User: The target is a carbohydrate kinase from Micrococcales, possibly just one domain of it.

Target sequence: MTTLVIGEALIDIVATPDAPDRYAPGGAPANVALGLGRLGDEVALLTDLGNDFHGGFVLSHLRASNVTVHASPQGATSTARATLSADGSAEYDFHLRWNPDPTPVKDERWEALHIGSIAAFLSPGAATIDDLLDDHRASTRLVTFDPNIRPTIIGGHAAALARFEELAARVDVLKLSDVDADWLYPDLAEEAQVDRLLGLGPDLVAMTRGGEGAILATASARVRVASARVDVADTIGAGDTFMVSLIHDLHAATSAVSDLGIAELTSLGDMASALAGITVGRIGADLPWAADLTN

Starting minibinder sequence: MSPEELAERAEELMEEIDEIQEEAFELAEEFAEAAAEVGQSDPDLHRRLESIVNMLNQFIMNLQQLKEKMQEFKERVEE

Folding the sequences together gives this model.
Amino acid sequence: MTTLVIGEALIDIVATPDAPDRYAPGGAPANVALGLGRLGDEVALLTDLGNDFHGGFVLSHLRASNVTVHASPQGATSTARATLSADGSAEYDFHLRWNPDPTPVKDERWEALHIGSIAAFLSPGAATIDDLLDDHRASTRLVTFDPNIRPTIIGGHAAALARFEELAARVDVLKLSDVDADWLYPDLAEEAQVDRLLGLGPDLVAMTRGGEGAILATASARVRVASARVDVADTIGAGDTFMVSLIHDLHAATSAVSDLGIAELTSLGDMASALAGITVGRIGADLPWAADLTN
Amino acid sequence: MSPEELAERAEELMEEIDEIQEEAFELAEEFAEAAAEVGQSDPDLHRRLESIVNMLNQFIMNLQQLKEKMQEFKERVEE
């Protein structure tokens, strides 16, 4: 039962004028891999990290959560820097590199694949994702995609939309936020957005709506689930936790994704909302462990 | 102490910091391996090990930032 996650890992840096910088491992795909490892799944991350202290931080963080990491260091680890001003405003600066070496993973058999985020859009590594899908799509039971749109990074809307739709047509499960959907299809109402997304090819579309919960839809069934009732500490990693829950539960399931009815979709969405609720009750991207689910 | 003398002393200190960072990095790797081996069999111990890994990495990064500040100082003096 092996899952391959393909995507960026990076160090988030928060710089303030009167204090040392604060550092945290980040990147949506890295958080998804971490969450799967914490739930006890056998998971590997194919990523691009430098042979530097930033890369070491990411590596030790992921490995501590039972993630097998494949990285071929060739330069500096990616960073996302938020510089805070005295007035509370923030400026963001990204130094990104995305050129993973697929050699460790390309000849392995993977039961599930997860793609998305910046890695799905940035050259040259976006082509590596295409190659891995070409090689593995037909033999892989579960392929999931979360675009996690970063408009300031992924270029113009027309090109990004075209890339997104190309990938969505190649996956079984598409999860995105309402913010992502609005960015992609600003002229469509929510129900039309879900219809459009299903029409691209995925068997399941999950649209998260923050405090409004989520919509889960197949060709034959559509449900709305509520968000968990928790005191919100920090929303970082909530979407990644939702994705983790979907992958974990669908990987364990015996039914085809296209066959999920209202009861199954509701159960899937309720669990994903519950897990995301645990994460938002914590500071940072502190995704739940399997032990957190038994109490 | 003159700025020039402080610049020479900062160079010596940066070398000592390099050694400390290397040792902390090796220790962070050892604690990460221990955390992975414990896994979910002892969740409390795992969280403690993970916390140590995070603290060691934060320490390494703070030392890196200090070295950068001292290097900038040294370059300013030597202009």

Expert: All structures and outcomes here are model predictions, not experimental measurements.

User: What happens with Q to V at position 21 and A to K at position 32?

Expert: This design underperforms the start in silico by a wide margin. In the binder's first helix, Q21 originally rests on target F53, and A32 on target S60. The mutant has no reliable predicted pose, so its contacts cannot explain the result.

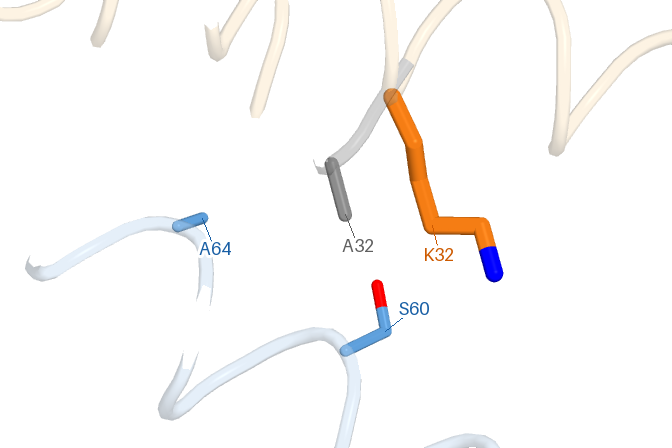
A to K at binder position 32 near target S60 and A64, with the old side chain gray, the new one orange and target residues blue. Only one of the repeated predictions is pictured each time, with dashes for its possible hydrogen bonds; some don't hold up in repeat predictions, and the text doesn't count them.

User: And M to A at position 55 with N to H at position 57?

Expert: The pair outperforms the start in silico and becomes the working design. Both sit in the second helix, where position 55 makes no consistent target contact either way. Like the asparagine, binder H57 lies against target F57 and hydrogen-bonds to target S60, but its ring also packs against that serine, a contact binder V53 loses. A broader side chain that can still hydrogen-bond may suit this spot.

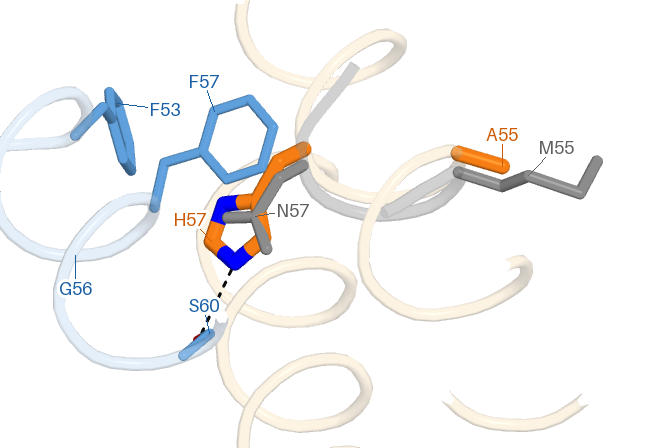
N to H at position 57 and M to A at position 55, with target F53, G56, F57 and S60.

User: What about A to Y at position 36, N to V at position 54 and Q to W at position 58?

Expert: In silico, this underperforms the working design badly. Binder Y36, in the first helix, contacts target R63 and N66, losing alanine's contact with target A64 and its backbone hydrogen bond to N66. Binder V54 stays on target F57. Binder W58 keeps the hydrogen bond to target Y23's backbone but packs on F57 in place of Y23. The added bulk may fit poorly.

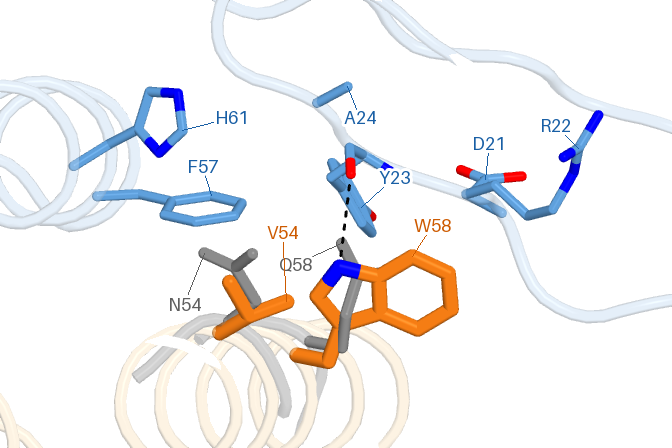
Q to W at position 58 and N to V at position 54, with target R22, Y23, F57 and H61.

User: How about E to D at position 50 and Q to S at position 58?

Expert: That combination underperforms in silico. Binder D50 only grazes target R38, with which glutamate forms a salt bridge. Binder S58 gives up glutamine's packing on target R22 and Y23 and its hydrogen bond to the Y23 backbone. Both replacements are probably too short.

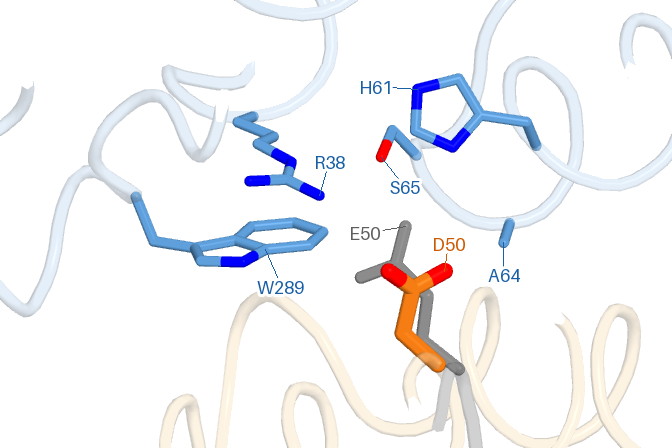
E to D at position 50, with target R38, H61 and A64.

User: Suppose we take F to V at position 25 and Q to R at position 65?

Expert: This one outperforms the working design in silico and replaces it. Binder V25 rests on target F53, a plausible hydrophobic match, whereas the phenylalanine lies on target G56. Binder H57 now reaches G56. Binder R65 loses glutamine's hydrogen bond to target D21 and approaches the like-charged target R81, so its contacts do not explain the gain.

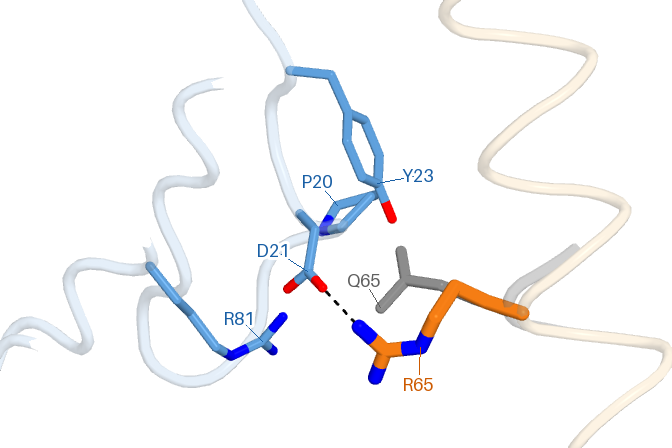
Q to R at position 65, with target D21, Y23 and R81.

User: What do A to M at position 36 and Q to K at position 40 do?

Expert: Together they underperform in silico. Like alanine, binder M36 just brushes target R63, A64 and N66, while binder K40 lies against target W289 as glutamine does. Such similar contacts leave the decline unexplained.

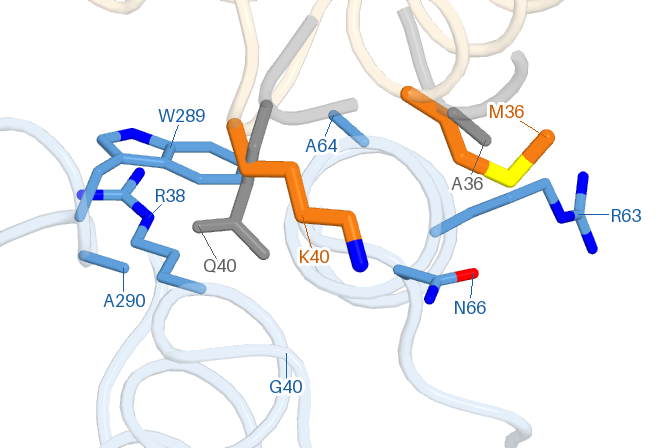
Q to K at position 40 and A to M at position 36, with target R63, A64, N66 and W289.

User: And Q to N at position 40, H to K at position 57 and I to V at position 60?

Expert: The design underperforms heavily in silico. The mutations alter binder residues that contact target W289, S60 and F53, respectively. No dependable pose emerges, so the cause cannot be traced.

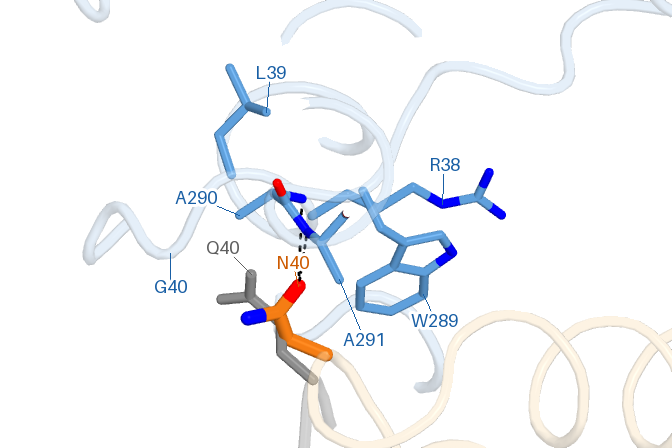
Q to N at position 40, with target R38, G40 and W289.

User: What about V to L at position 25 and R to K at position 65?

Expert: It roughly matches the working design in silico and is not carried forward. Binder L25 packs against target F53 as valine does. Binder K65 adds a salt bridge to target D21 but remains near target R81. Both positions seem to tolerate conservative swaps.

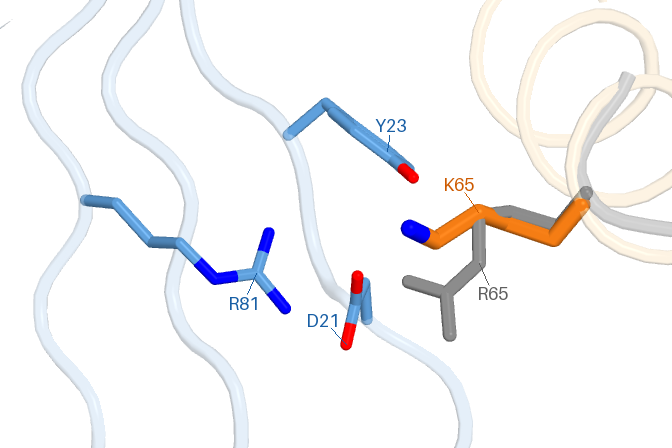
R to K at position 65, with target D21, Y23 and R81.

User: How do A to S at position 28 and A to P at position 32 fare?

Expert: They underperform in silico. Binder position 28 still skims target S60, and binder P32 contacts both S60 and target R63. Despite gains near target W289, binder H57 loses its contacts with target G56 and S60, including the hydrogen bond. Proline lacks the backbone NH used in helical hydrogen bonding and may distort the first helix.

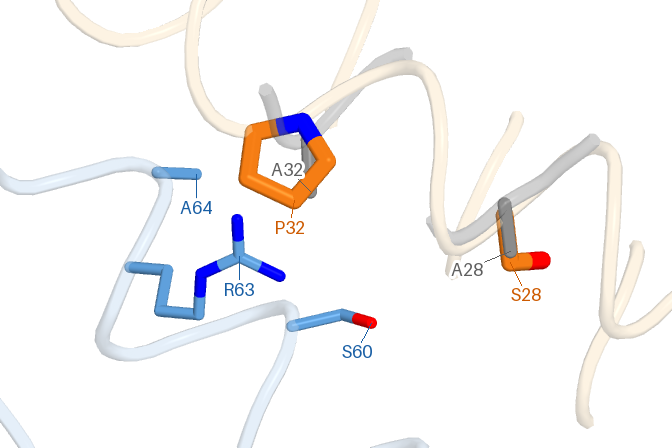
A to P at position 32 and A to S at position 28, with target S60, R63 and A64.

User: What if A to S at position 28 comes with A to F at position 36 and H to E at position 57?

Expert: This set underperforms sharply in silico. Binder S28 gains a hydrogen bond to target S60, binder F36 packs against target R63 and N66, and binder E33 forms a salt bridge with R63. Binder E57 still contacts target F57 and hydrogen-bonds to S60, but loses histidine's packing on target G56 and S60. That loss, or the bulk at 36, may outweigh the new polar contacts.

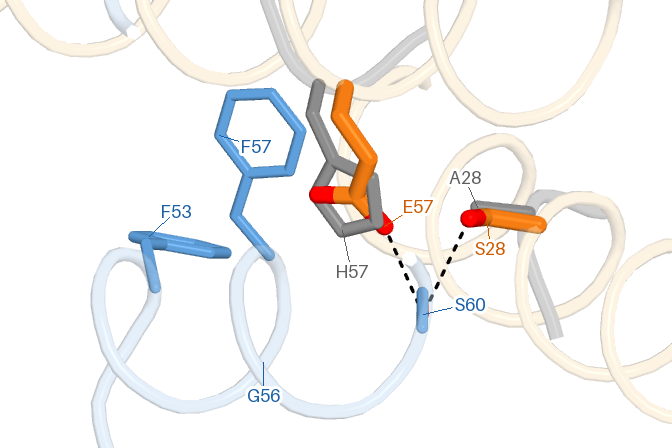
H to E at position 57 and A to S at position 28, with target G56, F57 and S60.

User: And A to F at position 35 with A to V at position 36?

Expert: Here the design underperforms greatly in silico. Binder F35 extends beyond alanine's partner, target A64, to target S60 and H61, and binder V36 meets S60 and target R63. Binder Q21 leaves target F53, binder A32 leaves S60, and binder H46 loses its hydrogen bond to the A64 backbone. The larger side chains appear to shift the binder.

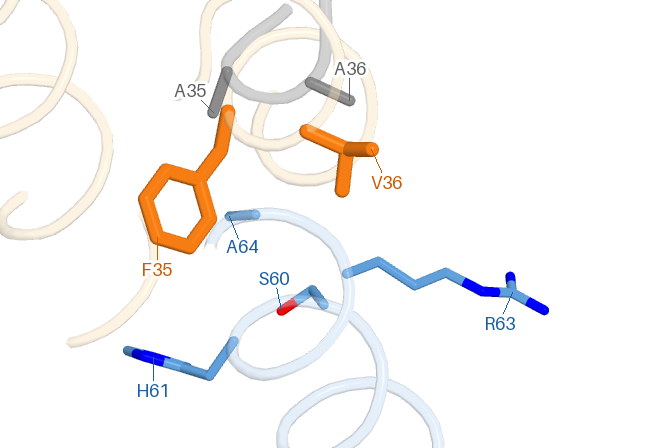
A to V at position 36 and A to F at position 35, with target S60, H61, R63 and A64 and the old binder overlaid on the new pose.

User: What about A to P at position 28, A to V at position 35 and E to K at position 50?

Expert: The three underperform in silico by a large margin. Binder P28 and V35 keep the alanines' contacts, though proline may strain the helix. Binder K50 trades the salt bridge with target R38 for one with target D286, leaving a positive charge beside R38. Binder V25 also loses target F53, and binder H46 its backbone partner, target A64.

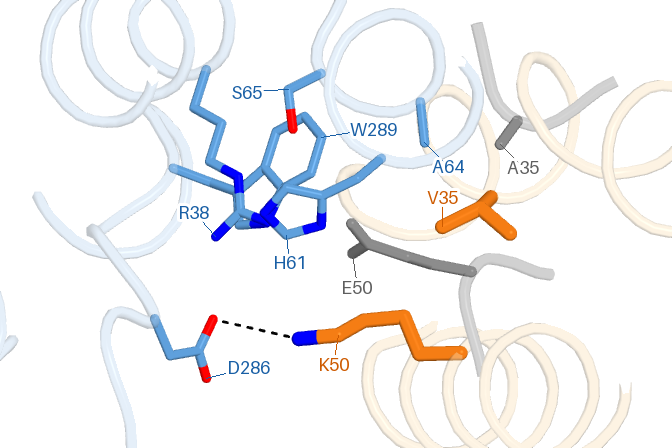
E to K at position 50 and A to V at position 35, with target R38, A64 and D286.

User: How about E to M at position 50, I to A at position 60 and M to L at position 61?

Expert: The result outperforms in silico and becomes the working design. Binder M50 gives up the salt bridge with target R38 and packs against target A64, which binder A35 no longer contacts. Binder A60 stays on target F53. Binder L61 adds F53 to methionine's partners, target Y23, H54 and F57, and binder Q40 gains hydrogen bonds to the backbone of target G37 and R38. Leucine may fit the aromatic cluster better, though no mutation is tested alone.

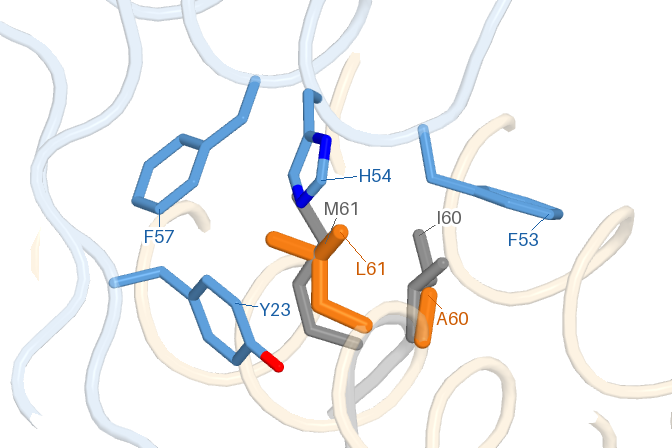
M to L at position 61 and I to A at position 60, with target Y23, F53, H54 and F57.

User: And Q to Y at position 40 with R to E at position 47?

Expert: In silico, that pairing underperforms. Binder Y40 keeps target W289 and the hydrogen bond to target G37, but swaps the bond to target R38's backbone for one to target G40's. Binder E47 loses arginine's salt bridges with target D286 and D292 and finds no steady partner, while binder P43 leaves target W289 and A291. Those acidic residues probably disfavor another negative charge.

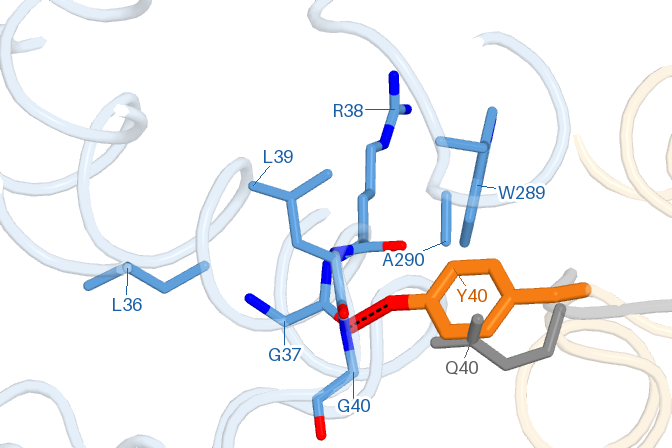
Q to Y at position 40, with target G37, R38, G40 and W289.

User: What of E to H at position 29, G to W at position 39 and R to D at position 47?

Expert: It underperforms severely in silico, with no trustworthy pose to inspect. In the working design, binder E29 and G39 only graze target S60 and W289, respectively. Tryptophan may not fit where glycine does, and aspartate could repel the acidic partners of binder R47, but both ideas are conjecture.

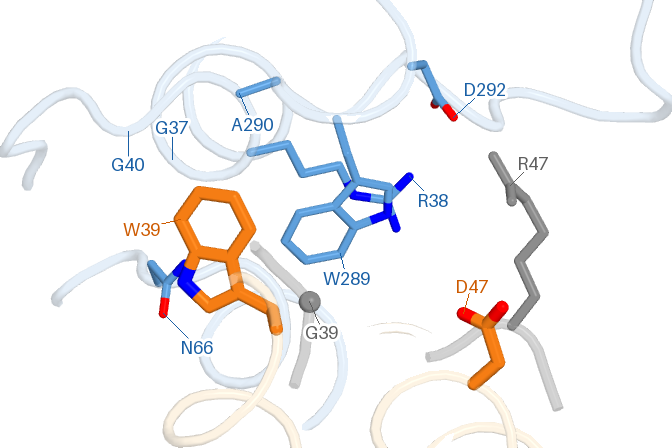
G to W at position 39 and R to D at position 47, with target R38, W289 and D292.

User: And H to Y at position 57 with L to R at position 61?

Expert: These mutations underperform markedly in silico. Binder Y57 keeps histidine's contacts and adds a hydrogen bond to target G56's backbone. Binder R61 retains target Y23 and H54 but loses target F53 and F57. A charge in this hydrophobic spot is the likelier cause, although the effects cannot be separated.

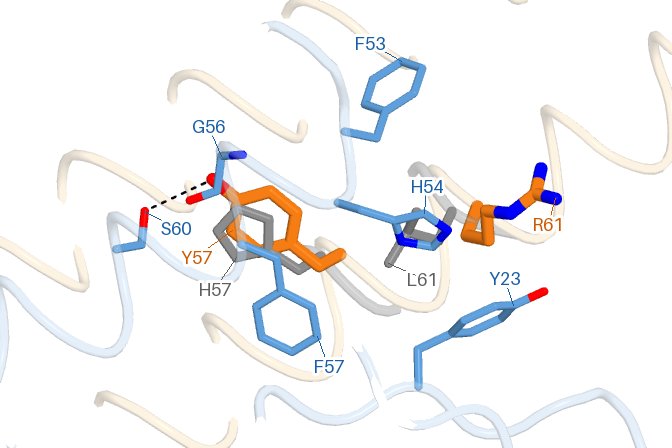
H to Y at position 57 and L to R at position 61, with target Y23, F53, G56 and F57.

User: Which design is best overall, and what does this target want?

Expert: The best carries binder V25, M50, A55, H57, A60, L61 and R65. It far outperforms the start in silico, and its interface is confidently predicted.

Final sequence: MSPEELAERAEELMEEIDEIQEEAVELAEEFAEAAAEVGQSDPDLHRRLMSIVNALHQFALNLQRLKEKMQEFKERVEE

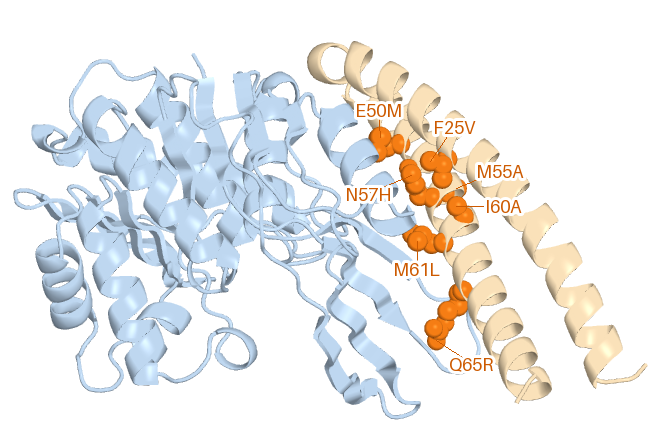
The final complex, with the target pale blue, the binder pale orange and side chains that differ from the start as orange spheres.

Most mutations come in groups, so individual preferences are inferred. The predictions favor leucine at binder position 61, among target Y23, F53, H54 and F57, with valine or leucine at 25 and alanine at 60 also covering F53. They favor histidine at 57 for packing and hydrogen bonding at target S60, and glutamine at 58 to reach target Y23's backbone.

Toward the other end, they favor binder Q40 and P43 against target W289, binder H46 bonded to target A64's backbone, and binder R47 paired with target D286 and D292. Binder position 50 accepts an uncharged methionine, so the salt bridge to target R38 looks dispensable, and position 65 takes arginine or lysine near target D21.

On the binder, the predictions favor keeping alanine at 32, 35 and 36, and avoiding prolines at 28 and 32, acids at 47, aspartate or lysine at 50, and arginine at 61.